Student: The target is the DUF6922 domain-containing protein from a Parcubacteria group bacterium, and the binder is a nanobody. Residues are numbered sequentially along each chain.
Target sequence: MAMSKHLKATPSRKIPKELAPLFWSYRTDDLDIEKDRRVITEQTINYGTWAQWQWLARTYGKKMVRDTLSQTPKTAIRPGALTLASLIFDIQ
Starting nanobody: QVQLVESGGGLVQAGDSLRLSCAASGRTDDIAIMAWFRQAPGKEREFVAAIYRFVDYTYYADSVRGRFTISKDNAKNTVNLRMNSLKSEDTAIYYCAATVYPNIDNIRDESSWDYWGQGTQVTVSS

This is the structural model for those sequences.
């Protein structure tokens, strides 16, 4: 077995409890804001309230949300949510 | 947590114009979309128009397109409906509605809207 590097653990950042309903298919205690950015962004854009969309923007910043959605298959995002997110986050 | 109060209803003649206003109070920063519905006597409540609060996006029922204009003033937390070329079939109670969800699948469905006003009567005589 070849181990090529040491990783220093950092404390994981958990999602706020008010977002837990968005992640019905997941164990929310296992979600990490940095590692699970795509899932958190996708679920929030598809099903979140406007307050939760604002949390998303504050947490990742508009550029990171735009970049994440640009790398997400269009079929993973509901059509109305994609149109609105394109306007709010400047997706080209 | 959000209260909606409509105003501006009244009795007018066919061909007249009228302006309705809806004032939101409470947790208004949570509101994503506001809309007008109407209910004529003996009929079901029907969608009229909607406006997103944070992008320039509007929707209209076909029966009012070109005659009605929905607009917003986010600083005052109000939404307005300017109704031109009124017809007797526009007679109804007009209701303001709001949702906290930016992604709304069925804008015409009453169940998609979280908050409702008490309504304002519009009567168009011939």
């Amino acid at each position: 077995m070849a181990m090529s590097k040491h990783l220093k653990a950092t404390p994981s950042r958990k999602i706020p409890k008010e977002l837990a309903p968005l992640f019905w298919s997941y164990r929310t205690d296992d979600l990490d804001i940095e590692k699970d950015r795509r899932v958190i962004t996708e679920q929030t854009i598809n099903y979140g309230t406007w307050a939760q969309w604002q949390w998303l923007a504050r947490t990742y910043g508009k550029k990171m949300v735009r970049d994440t959605l640009s790398q997400t298959p269009k079929t993973a995002i509901r059509p109305g949510a994609l149109t609105l997110a394109s306007l709010i986050f400047d997706i080209q | 947590q959000v209260q909606l109060v409509e105003s501006g209803g009244g009795l007018v003649q066919a061909g007249d114009s009228l302006r309705l206003s809806c004032a939101a109070s409470g947790r208004t920063d949570d509101i994503a979309i506001m809309a007008w519905f109407r209910q004529a006597p003996g009929k079901e409540r029907e969608f009229v128009a909607a406006i997103y609060r944070f992008v320039d996006y509007t929707y209209y029922a076909d029966s009012v397109r070109g005659r009605f204009t929905i607009s917003k003033d986010n600083a005052k937390n109000t939404v307005n409906l300017r109704m031109n070329s009124l017809k007797s079939e526009d007679t109804a109670i007009y209701y303001c509605a709001a949702t906290v969800y930016p992604n709304i699948d069925n804008i015409r469905d009453e169940s998609s809207w979280d908050y409702w006003g008490q309504g304002t009567q519009v009567t168009v005589s011939s």
All structures and binding outcomes we discuss are computed, not measured. The first mutant changes the third binding loop, CDR3: leucine in place of Tyr101, glutamine in place of Asn103 and tryptophan in place of Asp105. How does it compare with the starting design, our first running best?

Tutor: It is predicted to be strongly deleterious, so the start remains the running best. Tyr101 touches the target's Gly48 and Thr49; Leu101 keeps only Thr49. Asn103's side chain hydrogen-bonds to the backbone of the target's Asn46 and Ala81, and Gln103 keeps only the Ala81 bond. Asp105 forms a salt bridge with the target's Arg78, which Trp105 can only pack against. One likely factor is that neither 103 nor 105 now offers an acid to Arg78.

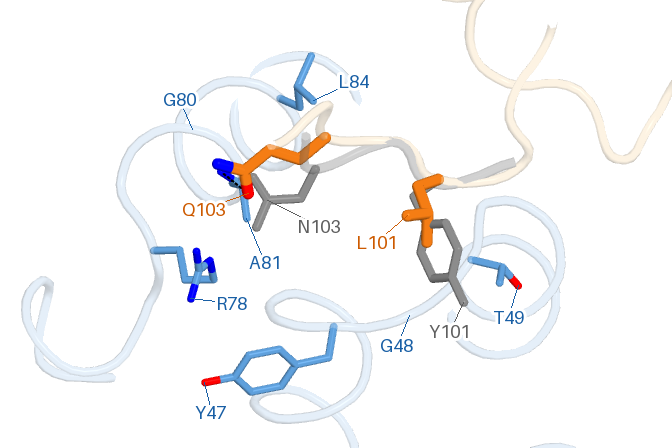
Leucine in place of Tyr101 and glutamine in place of Asn103 (old side chains gray, new ones orange), near the target's Gly48, Thr49, Arg78 and Ala81 (blue). Throughout, dashed lines are the polar contacts of just the one model drawn; the text goes by what most predictions agree on, which may be fewer bonds.

Student: Next, methionine in place of Ala32 in CDR1, with tyrosine in place of Val100 in CDR3?

Tutor: Far inferior by the score; the running best stays. The contacts don't show why. Met32 keeps Ala32's packing on the target's Trp50 and adds Leu84, while Tyr100 keeps Val100's contact with Thr49 and its backbone-to-backbone hydrogen bond with Trp50. Perhaps the larger side chains are hard to accommodate.

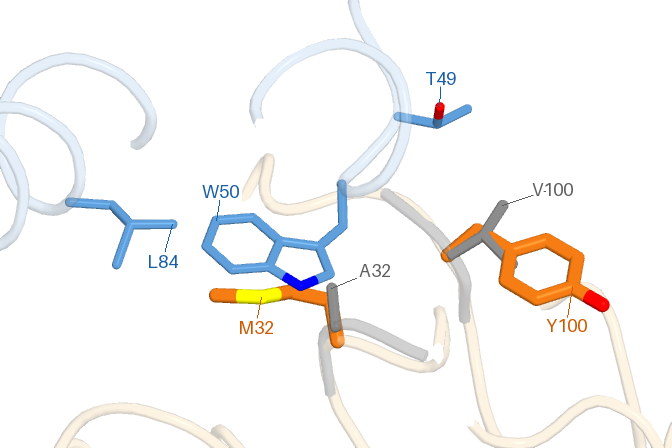
Methionine in place of Ala32 and tyrosine in place of Val100, near the target's Thr49, Trp50 and Leu84.

Student: What about aspartate in place of Ala32, together with proline in place of Tyr101?

Tutor: This mutant badly underperforms in silico and is dropped. Ala32 rests on the target's Trp50, and Tyr101 on Gly48 and Thr49. The model cannot place the mutant reliably, so its new contacts are unknown. A charge at 32, facing a large aromatic ring, is a plausible problem.

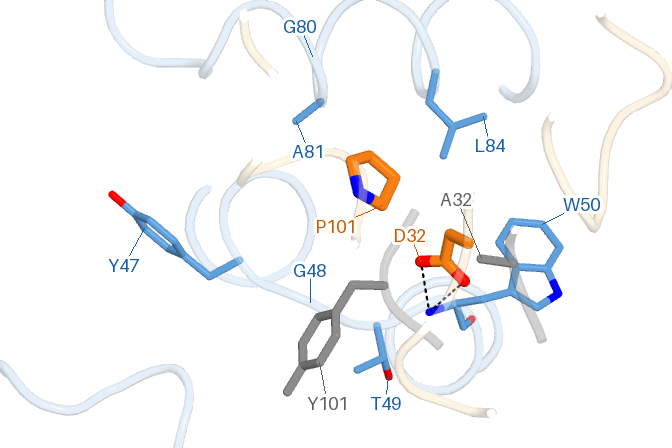
Aspartate in place of Ala32 and proline in place of Tyr101, near the target's Gly48, Thr49 and Trp50.

Student: Now lysine in place of Val55 in CDR2, plus arginine in place of Pro102 and glutamine in place of Asn103 in CDR3?

Tutor: Strongly deleterious, by prediction, and not carried forward. Val55 packs on the target's Leu87, Pro102 on Thr49, Trp50 and Trp53, and Asn103 bonds to the backbone of Asn46 and Ala81. No trustworthy placement exists for the replacements. Two of them put positive charge where the binder had met mostly hydrophobic side chains, which probably hurts.

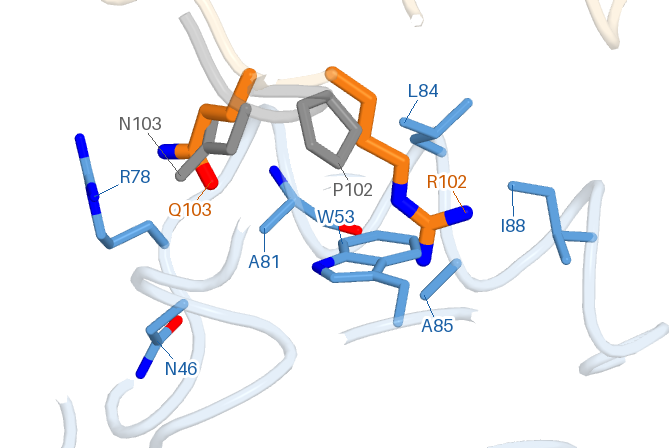
Arginine in place of Pro102 and glutamine in place of Asn103, laid onto the earlier design's pose, near the target's Asn46, Trp53, Arg78 and Ala81.

Student: And glycine in place of Asp29 in CDR1, with proline in place of Val55?

Tutor: Inferior by the score, though not as drastically as the mutants so far; the running best holds. Residue 29 only grazes the target's Trp50 and Gln54, before and after. Pro55 trades Leu87 for Leu84, and the binder's Arg53 gains contact with Trp50. Losing Val55's hydrophobic contact with Leu87 may matter, but the two mutations aren't separated.

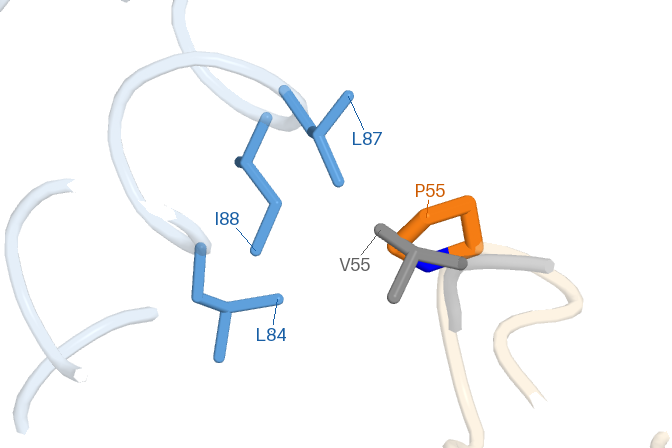
Proline in place of Val55, near the target's Leu84, Leu87 and Ile88.

Student: Phenylalanine in place of Tyr52 in CDR2, and tyrosine in place of Pro102?

Tutor: Predicted to be heavily deleterious, so nothing changes in the running best. Tyr52 packs on the target's Leu84, and Pro102 sits against Thr49, Trp50 and Trp53. The mutant's own contacts can't be read with confidence. Phe52 removes only a hydroxyl, whereas Tyr102 adds much more bulk, so crowding at 102 is one possible cause.

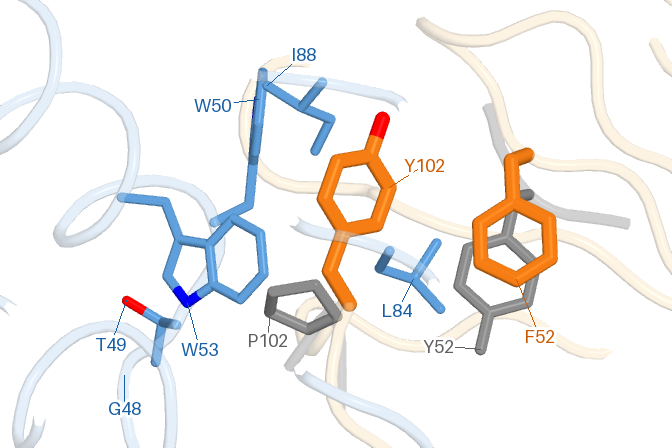
Phenylalanine in place of Tyr52 and tyrosine in place of Pro102, near the target's Thr49, Trp50, Trp53 and Leu84.

Student: How about histidine in place of Tyr57 in CDR2, aspartate in place of Pro102 and threonine in place of Asn103?

Tutor: It falls far behind in silico, and we keep the running best. Tyr57 had packed on the target's Thr83, Pro102 on Thr49 and the two tryptophans, and Asn103 had its bonds to Asn46 and Ala81. What replaces them is not reliably modelled. A charged Asp102 beside tryptophans looks like a poor match.

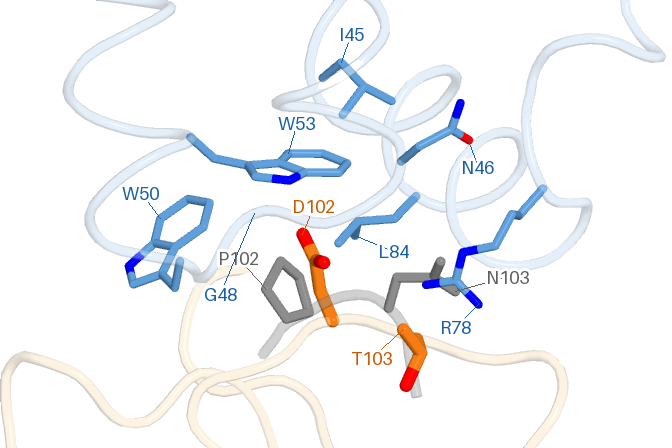
Aspartate in place of Pro102 and threonine in place of Asn103, near the target's Asn46, Trp50, Trp53 and Arg78.

Student: Leucine in place of Phe54 in CDR2, glutamate in place of Asn103, tyrosine in place of Asp105?

Tutor: Predicted to be neutral: about level with the running best, which is therefore kept. Leu54 holds Phe54's contact with the target's Trp50 and adds Ile88. Glu103 touches Gly80 and Ala81 but loses both of Asn103's hydrogen bonds. Tyr105 gives up the salt bridge and merely brushes Arg78, and Ala32 loses Trp50. Glu103's negative charge near Arg78 might offset some of this, although no salt bridge is modelled.

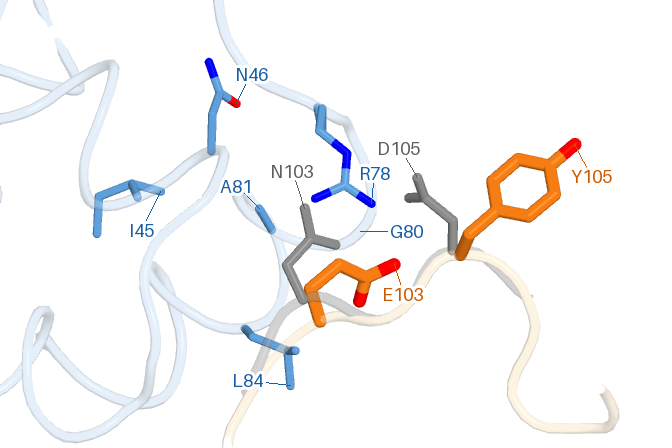
Glutamate in place of Asn103 and tyrosine in place of Asp105, near the target's Asn46, Arg78, Gly80 and Ala81.

Student: Staying in CDR3, leucine in place of Tyr101, isoleucine in place of Pro102 and serine in place of Asp105?

Tutor: Much worse than the running best, according to the prediction, and discarded. The old residues supply packing on the target's Gly48, Thr49, Trp50 and Trp53 and the salt bridge with Arg78. The new arrangement is too uncertain to interpret. Ser105 cannot supply the lost charge, which may contribute.

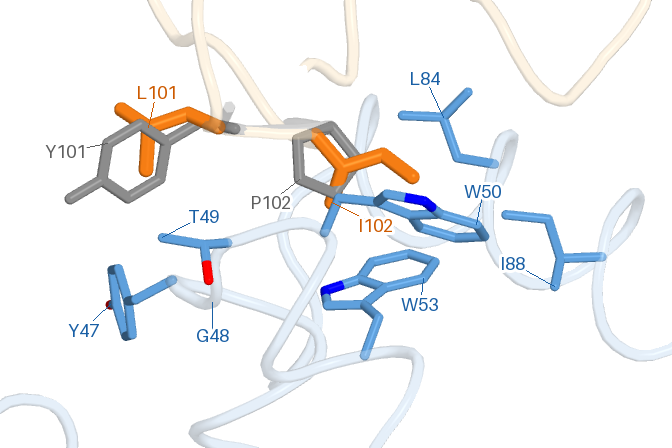
Leucine in place of Tyr101 and isoleucine in place of Pro102, near the target's Gly48, Thr49, Trp50 and Trp53.

Student: Threonine in place of Val55, with tyrosine in place of Pro102?

Tutor: Strongly deleterious again in the predictions; the running best is unchanged. Val55's contact is the target's Leu87, and Pro102's are Thr49, Trp50 and Trp53. The mutant has no dependable pose. Thr55 is more polar than valine, a likely poorer partner for leucine, while Tyr102 is much bulkier than proline.

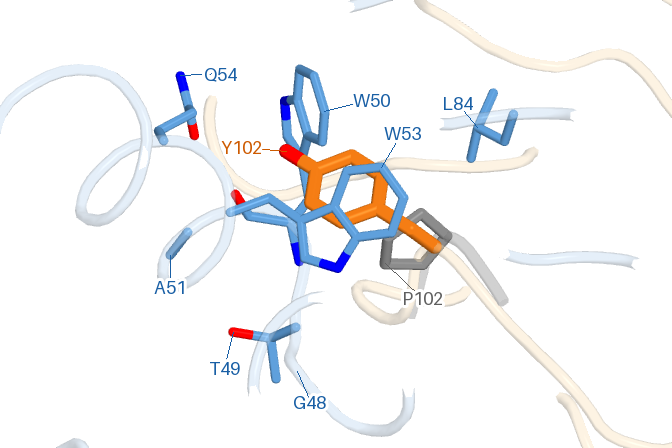
Tyrosine in place of Pro102, laid onto the earlier design's pose, near the target's Thr49, Trp50 and Trp53.

Student: Glycine in place of Ala32, leucine in place of Phe54 and arginine in place of Pro102?

Tutor: It underperforms by a wide margin in silico and goes no further. Ala32 and Phe54 both pack on the target's Trp50, and Pro102 on Thr49, Trp50 and Trp53. Their replacements can't be placed with confidence. Leu54 was tolerated in an earlier neutral mutant, so the charge at Arg102 is a likelier suspect, though unproven.

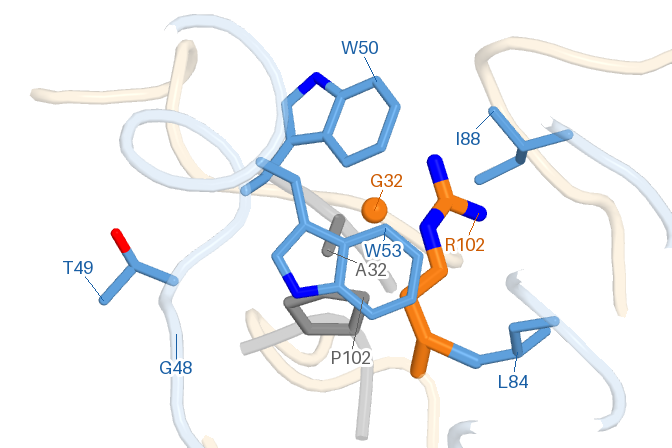
Glycine in place of Ala32 and arginine in place of Pro102, near the target's Thr49, Trp50 and Trp53.

Student: Serine in place of Val55 and glycine in place of Tyr101?

Tutor: Greatly inferior by the score, leaving the running best in place. Val55 meets the target's Leu87; Tyr101 meets Gly48 and Thr49. The mutant's interface is unresolved, but both replacements are smaller and offer less hydrophobic surface, which probably weakens the predicted packing.

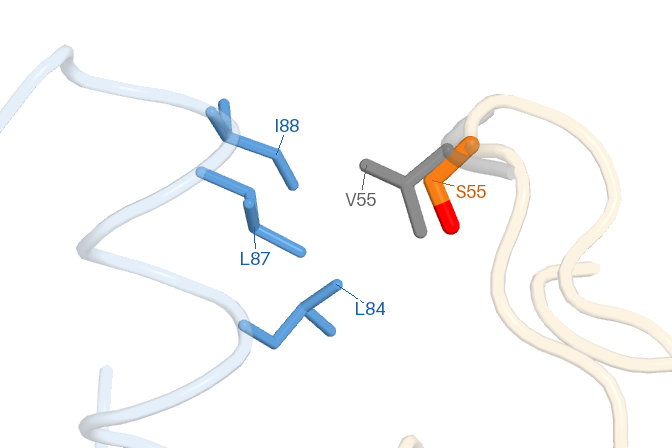
Serine in place of Val55, laid onto the earlier design's pose, near the target's Leu84, Leu87 and Ile88.

Student: Isoleucine in place of Asp29, with glutamine in place of Tyr101?

Tutor: The prediction is strongly deleterious, and the running best survives. Ile29 actually gains a hydrogen bond from its backbone to the target's Gln54. Gln101, however, keeps Thr49 and loses Gly48, and Asn103 loses its bond to Asn46. The missing aromatic ring at 101 may explain part of the drop.

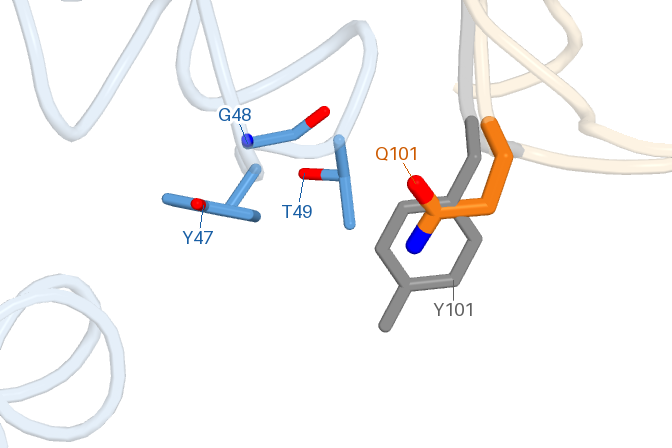
Glutamine in place of Tyr101, near the target's Tyr47, Gly48 and Thr49.

Student: Lysine in place of Tyr57, aspartate in place of Asn103 and valine in place of Ile104, next to it in CDR3?

Tutor: Predicted to be beneficial: this mutant becomes the new running best. Asp103 forms a salt bridge with the target's Arg78, packs on Gly80 and Ala81, and keeps the bond to Ala81's backbone while giving up Asn46. Lys57 loses Tyr57's contact with Thr83, and residue 104 has no steady contact before or after. Asp29's backbone also gains a bond to Gln54. The added opposite charge facing Arg78 is a reasonable explanation, but the three mutations came together.

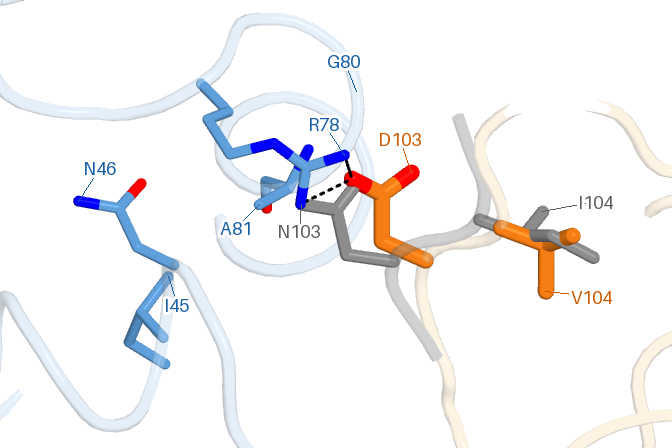
Aspartate in place of Asn103 and valine in place of Ile104, near the target's Asn46, Arg78, Gly80 and Ala81.

Student: On that new background, leucine in place of Phe54 and tyrosine in place of Val100?

Tutor: Far inferior by the score, so the running best stays as it is. Leu54 still packs on the target's Trp50, and Tyr100 retains Thr49 and the backbone bond with Trp50. Asp30 gains Ala51, while Asp29 loses its bond to Gln54. These shifts hardly account for so large a drop; the bulk of Tyr100 may be poorly tolerated.

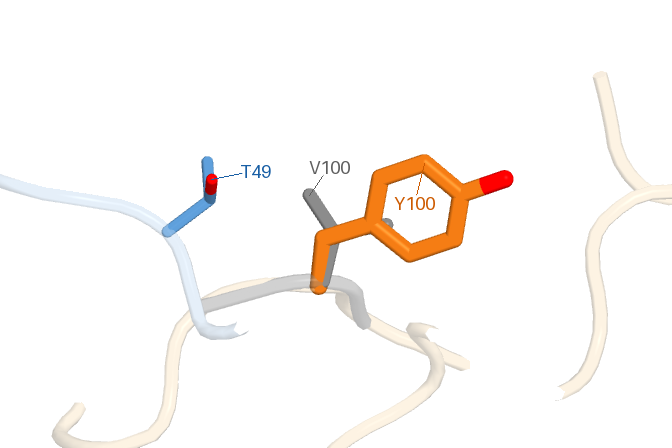
Tyrosine in place of Val100, near the target's Thr49.

Student: Leucine in place of Arg53 in CDR2, and isoleucine in place of Val100?

Tutor: This one outperforms the running best in silico and replaces it. Residue 53 has no steady target contact either way. Ile100 preserves the contact with the target's Thr49 and the backbone bond with Trp50, and Phe54 gains Leu84. Isoleucine's slightly larger hydrophobic side chain may help, but Leu53 could contribute too.

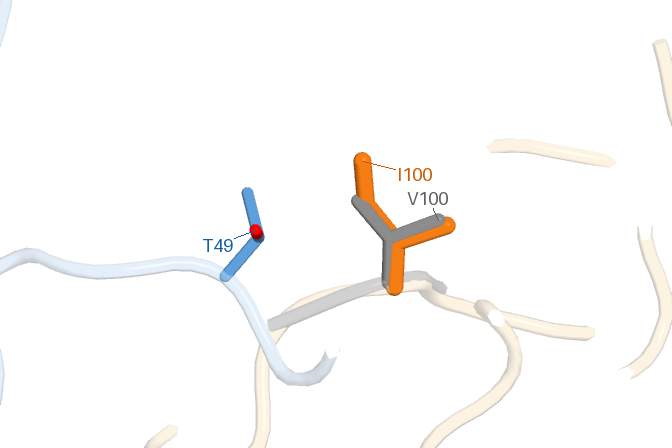
Isoleucine in place of Val100, near the target's Thr49.

Student: Serine in place of Asp29, phenylalanine in place of Tyr52 and arginine in place of Thr99 at the start of CDR3?

Tutor: Predicted to be deleterious, plainly though not drastically, and so rejected. Ser29 loses the backbone bond to the target's Gln54 and only skims Trp50 and Gln54. Phe52 keeps Leu84, and residue 99 has no steady contact before or after. Val104 and Asp105 gain contacts with Gly80, but Asp103 loses its bond to Ala81's backbone. The lost hydrogen bonds may outweigh the gains.

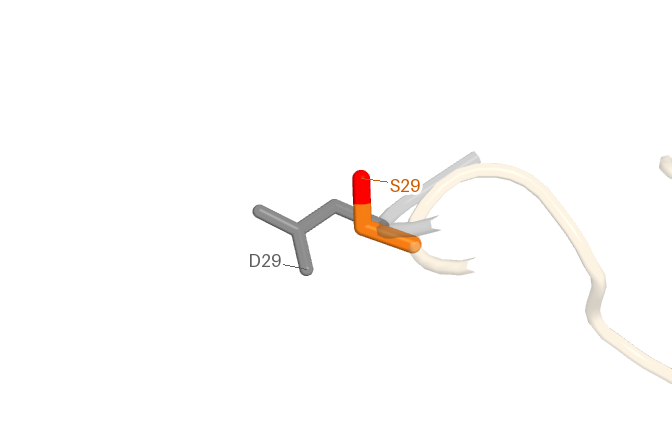
Serine in place of Asp29, with no target residue close enough to be drawn.

Student: Which design is best overall, then?

Tutor: The mutant with Leu53 and Ile100, which also carries Lys57, Asp103 and Val104. It is predicted to be superior to the start, with a confidently modelled interface.
Final nanobody: QVQLVESGGGLVQAGDSLRLSCAASGRTDDIAIMAWFRQAPGKEREFVAAIYLFVDKTYYADSVRGRFTISKDNAKNTVNLRMNSLKSEDTAIYYCAATIYPDVDNIRDESSWDYWGQGTQVTVSS

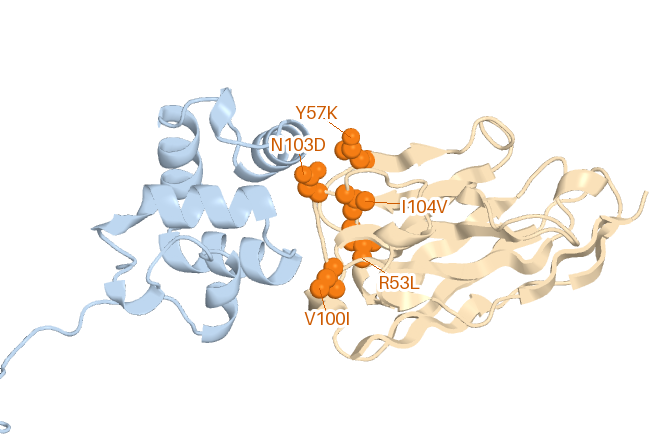
The whole final complex, target pale blue and nanobody pale orange, with the side chains that differ from the start as orange spheres.

Student: So what does this target want from a binder?

Tutor: The predictions favor a hydrophobic surface with acids at one edge. Around the target's Trp50, they favor small Ala32, aromatic Phe54 and compact Pro102. Leu54 appeared in one neutral mutant, but every mutant changing 32 or 102 scored far worse. Tyr101 is best left alone: all five mutants replacing it fell sharply. At 100, valine or isoleucine suits, while tyrosine failed in both backgrounds. Val55 suits the leucines, and lysine, proline, threonine and serine all came with losses. Tyr52 is worth keeping, though phenylalanine there was never tested alone.

Facing the target's Arg78, favor acids: Asp103 alongside Asp105. Tyr105 was tolerated only in a mutant that also carried Glu103. Asp29 helps through its backbone bond to Gln54, a modest lesson.

Avoid charge against the tryptophans, bulk at 100, and losing every acid near Arg78. Since the mutations were always combined, these are leanings, not proven single effects.